# A nanobody against a Longibacter nucleotidyltransferase

A histidine sits on a short strand of the nucleotidyltransferase from *Longibacter salinarum*, its backbone within hydrogen-bonding reach of a nanobody's CDR3 loop. Beside that strand runs a helix rich in alanine and valine, and together they form the heart of our site. Every structure and outcome here comes from computer models of the interface, not from measurement.

The target: MRIRDVPESDATRRLSTFTRLPANSERTESALESARSTLEDIYGDRLIRLILFGSHARGDAHADSDVDLLVVLEGSVDPYEEARRTSGVVVDAAVEQGVALSLTHLSASDWMDTTRSFVRNARRDGVEL

The starting nanobody: QVQLVESGGGLVQTGDSLRLSCAASGRTDSIYGMGWFRQAPGKERELVAAIDWSDGTIYYADFAKGRFTISRDNAKNMLYLRMSSLKPEDTAVYYCAAFAPVSTGGIGGDHPYWGQGTQVTVSS

Co-folded model of the target and the binder:
Amino acid sequence: MRIRDVPESDATRRLSTFTRLPANSERTESALESARSTLEDIYGDRLIRLILFGSHARGDAHADSDVDLLVVLEGSVDPYEEARRTSGVVVDAAVEQGVALSLTHLSASDWMDTTRSFVRNARRDGVEL
Amino acid sequence: QVQLVESGGGLVQTGDSLRLSCAASGRTDSIYGMGWFRQAPGKERELVAAIDWSDGTIYYADFAKGRFTISRDNAKNMLYLRMSSLKPEDTAVYYCAAFAPVSTGGIGGDHPYWGQGTQVTVSS
């Protein structure tokens, strides 16, 4: 799997910070880099892991697939409050790259709960950013 | 959750105008953004226009600027796209999208909701 160049010249200098990704479009890679930067700004040290999962992580995405991103956070997580904090990330992906980004917020303690099939599937298929 | 139903697509000629409508129902009070995307055969789905609910900011793709107008009617939970000066390259399925929080099985996030799409075909 190769990391694709981002179309903007400044953005391509940051591709080296990604782990190797399955094949993705340039705009998907740009959206992921921008989302990562903004999530780091929003959360700081509270951001424990950022994991691409779903069809884009498996490499079987269609042209109309949402990009699924798991945001693992220190401390307790109120799903609706975290969604409000990150709503700008989703809007920006849509308007700047044309990418439908889907965010999932999970506490670090819930990430350790492998009795949940979601967690097992994300650990199996996910790609850490 | 949120359901979206598009209408107003059809077959038109180059230069014509067309208005698409999107009716939102369900938990519409949680929507923080809405927009129109389109997908032509063999191409990736792309943004046409969007409204950020928090501050009312409107965004247009470059191909839409000056030709398309997005608007909303909050009282009716409707989103509209007025398209004018249509060209054959505007031929696509047009999708309404809503961005809202979701919680499923105790796991939550930000989720795009999609309508079924409405076909717009522009003949030369």

Residues are numbered sequentially along each chain, without an antibody numbering scheme. Each trial changes the incumbent, the best design so far.

## CDR2 and CDR3 at the interface

With alanine 50 to threonine installed in CDR2, the binder is predicted to be far inferior. Ala50 only grazes the target's Val95, and the threonine variant yields no dependable model of the complex. A branched, polar side chain may not fit here, but there are no contacts to check that against.

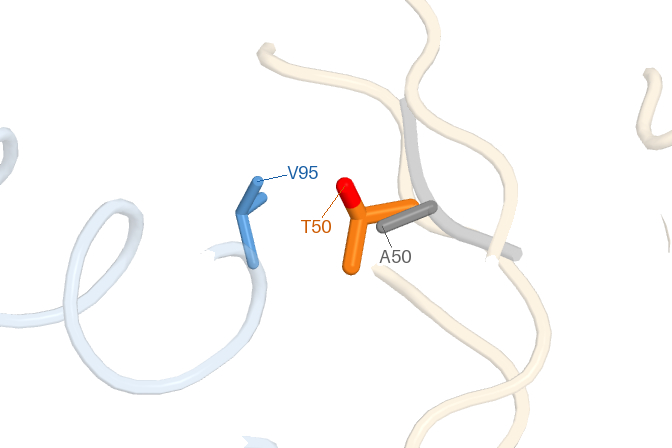
Alanine 50 to threonine near Val95, with the old side chain gray, the new one orange and the target blue. Only one of the repeated predictions is pictured each time, with dashes for its possible hydrogen bonds; the description keeps to bonds found in a majority of the models.

For glycine 109 to serine in CDR3, the forecast is a steep decline in affinity. Gly109 lies lightly against the target's Ala83 and the strand from Leu103 to His105. With serine, the nanobody finds no convincing placement. Glycine takes little room and allows unusual backbone angles, and either property could matter.

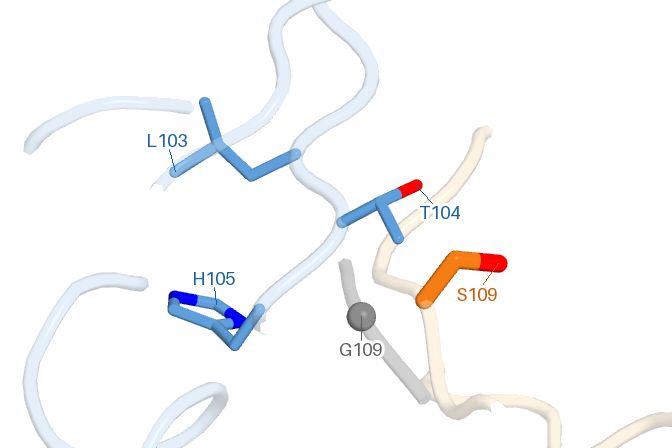
Glycine 109 to serine beside the target's Leu103, Thr104 and His105.

Given proline 101 to valine in CDR3, the variant is expected to surpass the incumbent. Both side chains rest against the target's Tyr80 and Ala83, a surface suited to small hydrophobic groups. Elsewhere, the binder's Arg45 loses its salt bridge to the target's Asp66, so the contacts do not explain the gain. Valine may let the loop settle more comfortably, and it is carried forward.

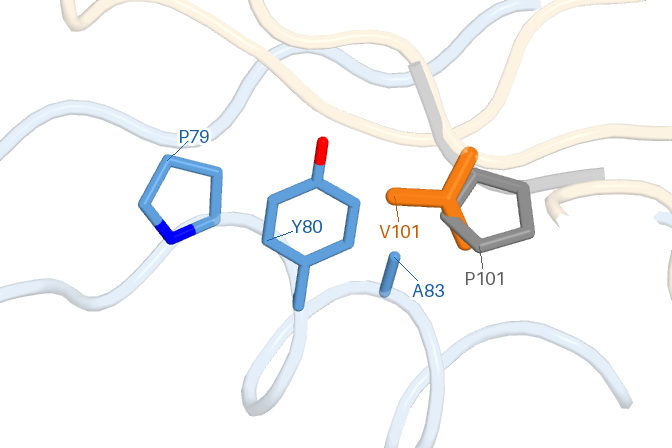
Proline 101 to valine beside the target's Pro79, Tyr80 and Ala83.

## CDR3 between strand and helix

Where CDR3's glycine 108 becomes serine, predicted affinity falls sharply. Serine keeps the backbone hydrogen bond to the target's His105 and adds contact with Pro79, while the binder's Asp110 loses its side-on contact with the target's Leu103. The loop may shift in this setting, though these small changes hardly account for the drop.

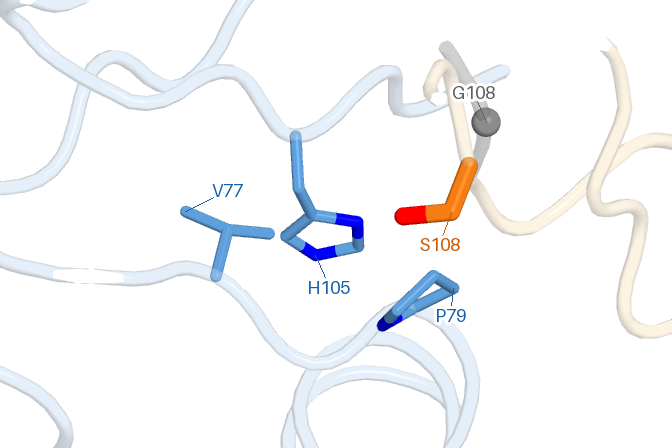
Glycine 108 to serine among the target's Val77, Pro79 and His105.

On changing the binder's threonine 104 to leucine, computed binding stays put. Neither residue makes lasting contact with the target from this CDR3 position, so the extra hydrophobic surface presumably has nothing to cover. The incumbent keeps threonine.

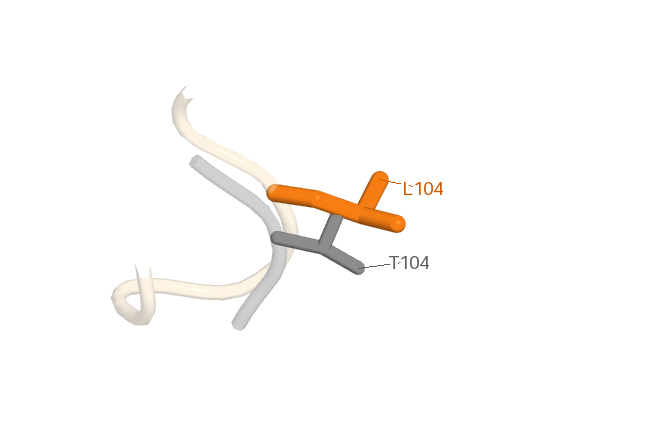
Threonine 104 to leucine, with no target residue close enough to draw.

As for aspartate 110 to threonine in CDR3, the binder ends up weaker in the model. Aspartate touches the target's Ala83, Val90 and Leu103 and hydrogen bonds to Thr86. Threonine retains Ala83 and the backbone bonds to Ser102 and Leu103, even adding a bond to the Leu103 backbone, but gives up Val90 and Thr86. It probably reaches too little of the helix.

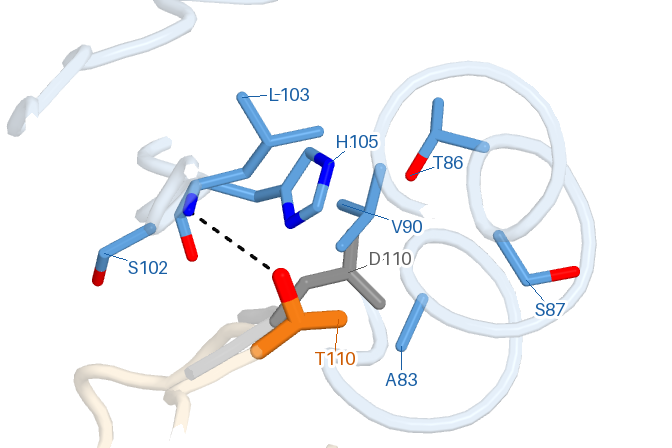
Aspartate 110 to threonine near the target's Ala83, Thr86, Val90 and Leu103.

With glycine 109 to leucine in place, the binder is expected to prove much poorer. Leucine only brushes the target's strand from Ser102 to Thr104. Its neighbors suffer too: Gly108 loses its bond to the target's His105, and Asp110 its bond to Thr86. Together with the serine result, this suggests that a side chain here disturbs the loop's fit.

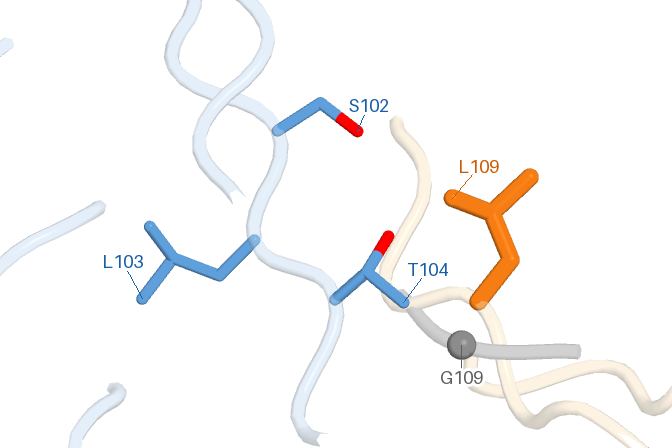
Glycine 109 to leucine by the target's Ser102, Leu103 and Thr104, with the old binder laid onto the new pose.

For valine 101 to tyrosine, isoleucine 107 to threonine and histidine 111 to arginine, all in CDR3, the prediction is a decline. Tyr101 adds the target's Arg84 to its contacts, and Arg111 trades a hydrogen bond to Ser102 for a salt bridge to Asp66. However, Thr107 leaves the target's Phe118 for Thr104, and the binder's Asp110 lets go of Thr86 and part of its hold on Leu103. The lost hydrophobic contacts may outweigh the gains, but no single substitution can be blamed.

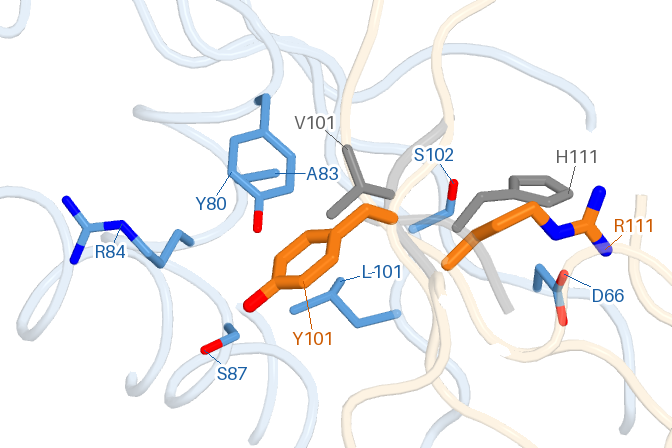
Valine 101 to tyrosine and histidine 111 to arginine, with the target's Asp66, Tyr80, Arg84 and Ser102.

Given phenylalanine 99 to leucine in CDR3, the variant should roughly equal the incumbent in predicted binding. Phenylalanine covers the target's Val90 and Ala94, whereas leucine covers Val90 and Val91. This patch seems to accept either hydrophobic shape. Phe99 stays.

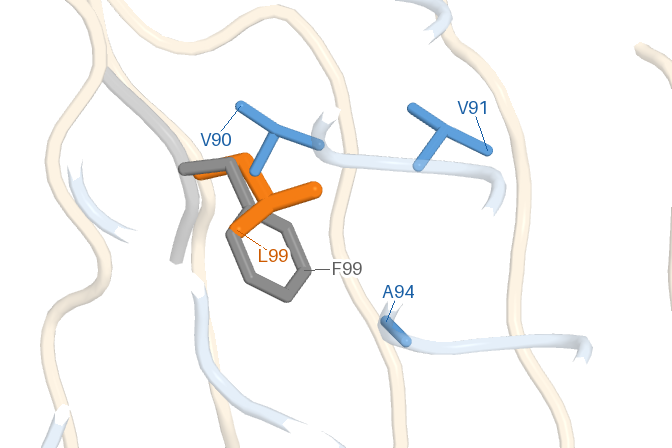
Phenylalanine 99 to leucine against the target's Val90, Val91 and Ala94.

Where the binder takes arginine 27 to valine in CDR1, plus glycine 106 to aspartate and glycine 109 to glutamate in CDR3, modelled affinity plunges. The original residues make only glancing contacts: Arg27 with the target's Tyr80, Gly106 with Pro79 and Arg116, and Gly109 with the helix and strand. The variant has no reliable bound arrangement. Earlier trials make position 109 a suspect, though this one cannot isolate it.

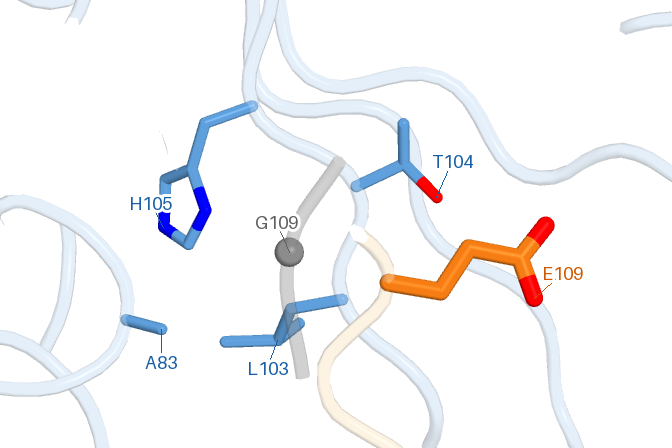
Glycine 109 to glutamate near the target's Ala83, Leu103, Thr104 and His105.

On changing histidine 111 to tyrosine in CDR3, predicted binding goes down a long way. Histidine hydrogen bonds to the target's Ser102, while tyrosine bonds to Thr104 instead. The binder's Ser103 gains contact with Pro79, but Asp110 no longer nestles against the target's Leu103. The larger ring may unsettle the loop along the strand.

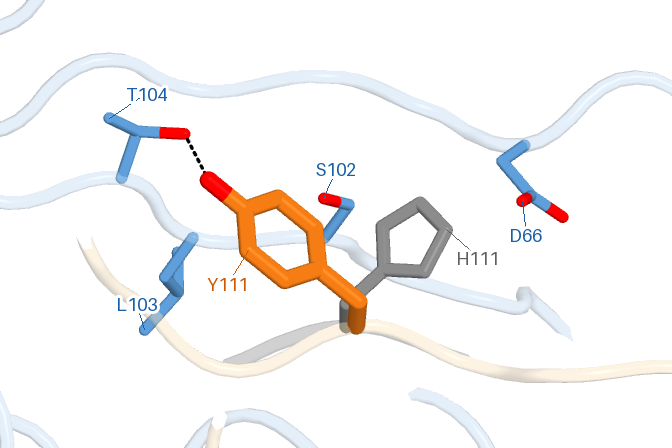
Histidine 111 to tyrosine beside the target's Ser102, Leu103 and Thr104.

As for proline 112 to histidine in CDR3, the computed result is a much weaker binder. Proline sits against the target's Asp66 and the strand from Ala100 to Ser102. Histidine keeps those contacts and adds hydrogen bonds to Asp66 and the Leu101 backbone. Meanwhile, the binder's Phe99 loses Val90, His111 loses its bond to Ser102, and Trp114 loses its bond to Asp66. The new bonds appear to come at the neighbors' expense.

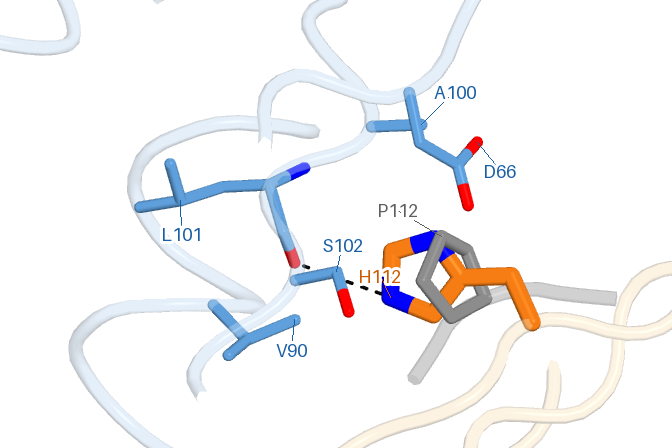
Proline 112 to histidine among the target's Asp66, Ala100, Leu101 and Ser102.

With aspartate 110 to glutamate installed, the binder is predicted to be about equivalent. The longer acid preserves aspartate's contacts, including the target's Thr86 and Val90, and also reaches His105. Losses in the framework may offset that, as Phe37 parts from the target's Gly98 and Trp114 from Asp66. The incumbent is unchanged.

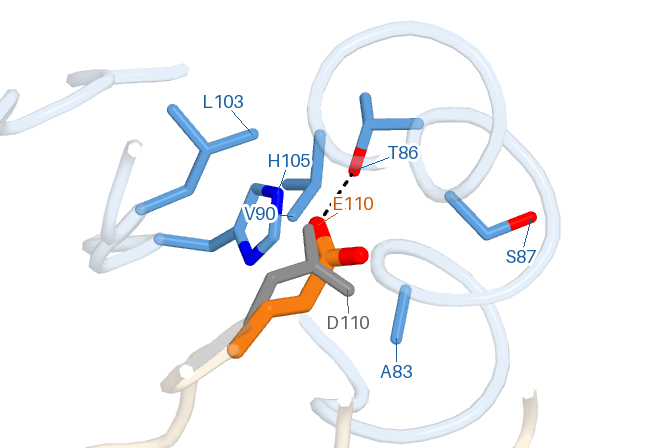
Aspartate 110 to glutamate near the target's Thr86, Val90, Leu103 and His105.

For aspartate 110 to leucine, the affinity forecast is an improvement. Leucine gives up the hydrogen bonds to the target's Thr86 and Ser102, but lies against Ser87 and Val90 and keeps the backbone pairing with Leu103. Nearby contacts rearrange, with the binder's Tyr32 moving from Ser87 and Val91 toward Arg84. Burying a charge is costly, so a hydrophobic side chain that still reaches Val90 plausibly suits this groove better. Leu110 joins the incumbent.

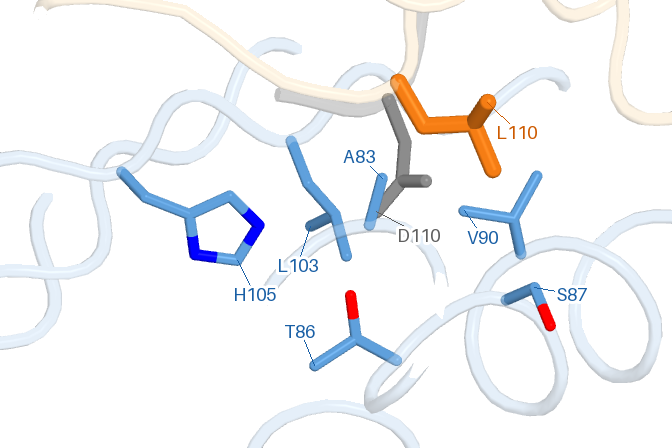
Aspartate 110 to leucine near the target's Thr86, Ser87, Val90 and Leu103.

## The CDR loops along the helix

Given tryptophan 53 to isoleucine in CDR2, the variant is expected to match the incumbent. Neither side chain consistently meets the target, which probably explains the indifference despite small contact shifts elsewhere. Trp53 is retained.

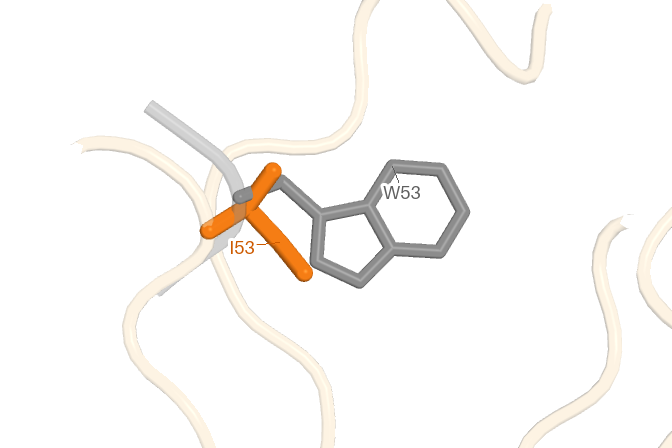
Tryptophan 53 to isoleucine, with no target residue near enough to show.

Where tyrosine 32 to leucine and glycine 33 to valine in CDR1 accompany glycine 108 to serine in CDR3, predicted affinity climbs. Leu32 keeps tyrosine's contacts with the target's Ala83 and Arg84, and Val33 reaches Val91, where glycine had no steady partner. Ser108 again touches Pro79 while bonding to His105. Better coverage of the hydrophobic helix is a plausible cause, but the credit cannot be divided. All three are carried forward, including a serine that fared very badly alone in an earlier incumbent.

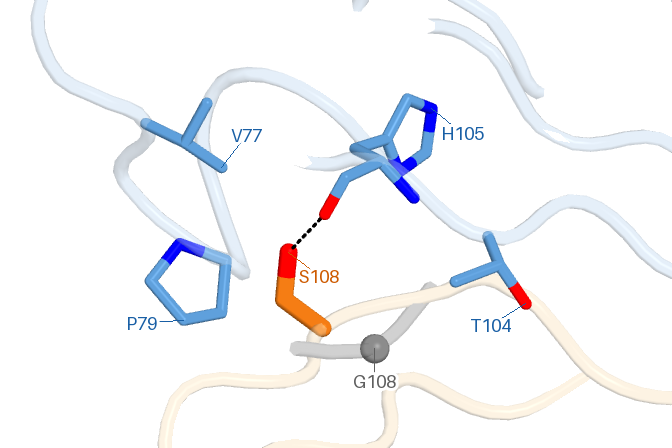
Glycine 108 to serine with the target's Val77, Pro79, Thr104 and His105.

On combining leucine 32 to tyrosine in CDR1 with valine 101 to proline and histidine 111 to arginine in CDR3, modelled binding drops heavily. Tyr32 gains the target's Ser87 and a bond to the Arg84 backbone. Pro101, though, keeps Tyr80 while losing Pro79 and Ala83. Arg111 merely skims Ser102, forfeiting histidine's bonds to the target's Leu103 and Thr104. CDR3 seems to loosen on both helix and strand, although the individual effects cannot be separated.

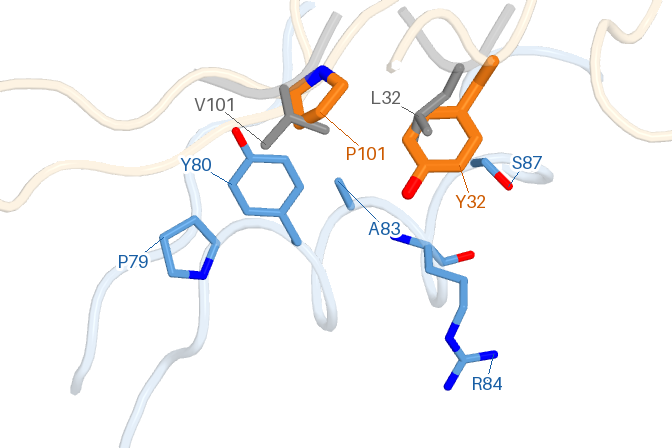
Leucine 32 to tyrosine and valine 101 to proline by the target's Pro79, Tyr80, Ala83, Arg84 and Ser87.

As for tyrosine 59 to glutamate in CDR2, the binder is predicted to end up binding far worse. Tyrosine leans on the target's Val91, while glutamate touches Val95 instead. Neither valine can compensate a charge, so an acid is probably a poor replacement for the ring. Tyr59 stays.

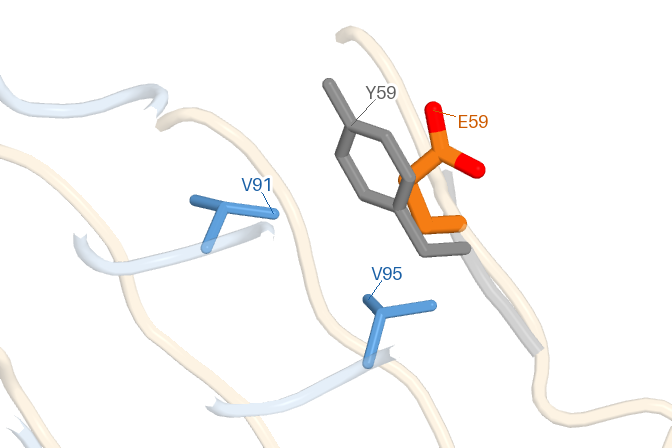
Tyrosine 59 to glutamate beside the target's Val91 and Val95.

## What this target wants

The best design carries Leu32, Val33, Val101, Ser108 and Leu110. It is predicted to bind far better than the starting nanobody, with a confidently modelled interface.

Its sequence: QVQLVESGGGLVQTGDSLRLSCAASGRTDSILVMGWFRQAPGKERELVAAIDWSDGTIYYADFAKGRFTISRDNAKNMLYLRMSSLKPEDTAVYYCAAFAVVSTGGISGLHPYWGQGTQVTVSS

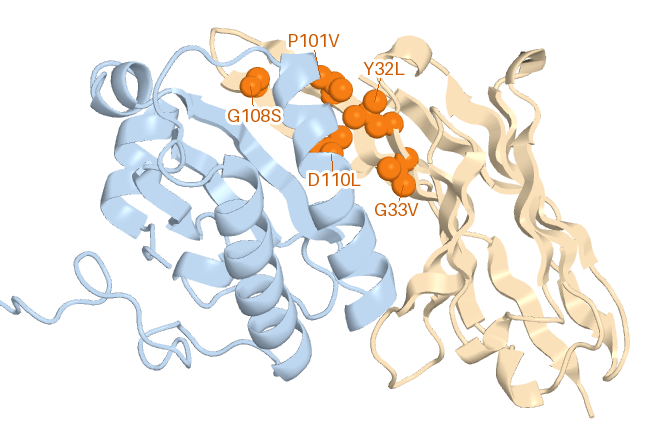
The final complex, with the target pale blue, the binder pale orange and side chains that differ from the start as orange spheres.

Along the target's helix, the predictions favor hydrophobic side chains: valine at binder position 101 against Tyr80 and Ala83, leucine at 110 and phenylalanine or leucine at 99 against Val90, and tyrosine at 59 against Val91. Leu32, Val33 and Ser108 are supported only as a set.

Along the strand, they favor a closely fitted CDR3, with positions 108 and 110 pairing backbones with the target's His105 and Leu103, and with Gly109, His111 and Pro112 left in place. The binder's Ile107 meets Phe118, while framework residues Phe37 and Leu47 cover the helix end and Gln39, Glu44, Arg45 and Trp114 bond to the target's Arg27, Asp64 and Asp66. None of these was varied alone.

Binder positions 53 and 104 appear to offer little. The predictions argue against a side chain at 109, threonine at 50 or 110, an acid at 59, and larger residues at 111 or 112, even when they bring a new hydrogen bond.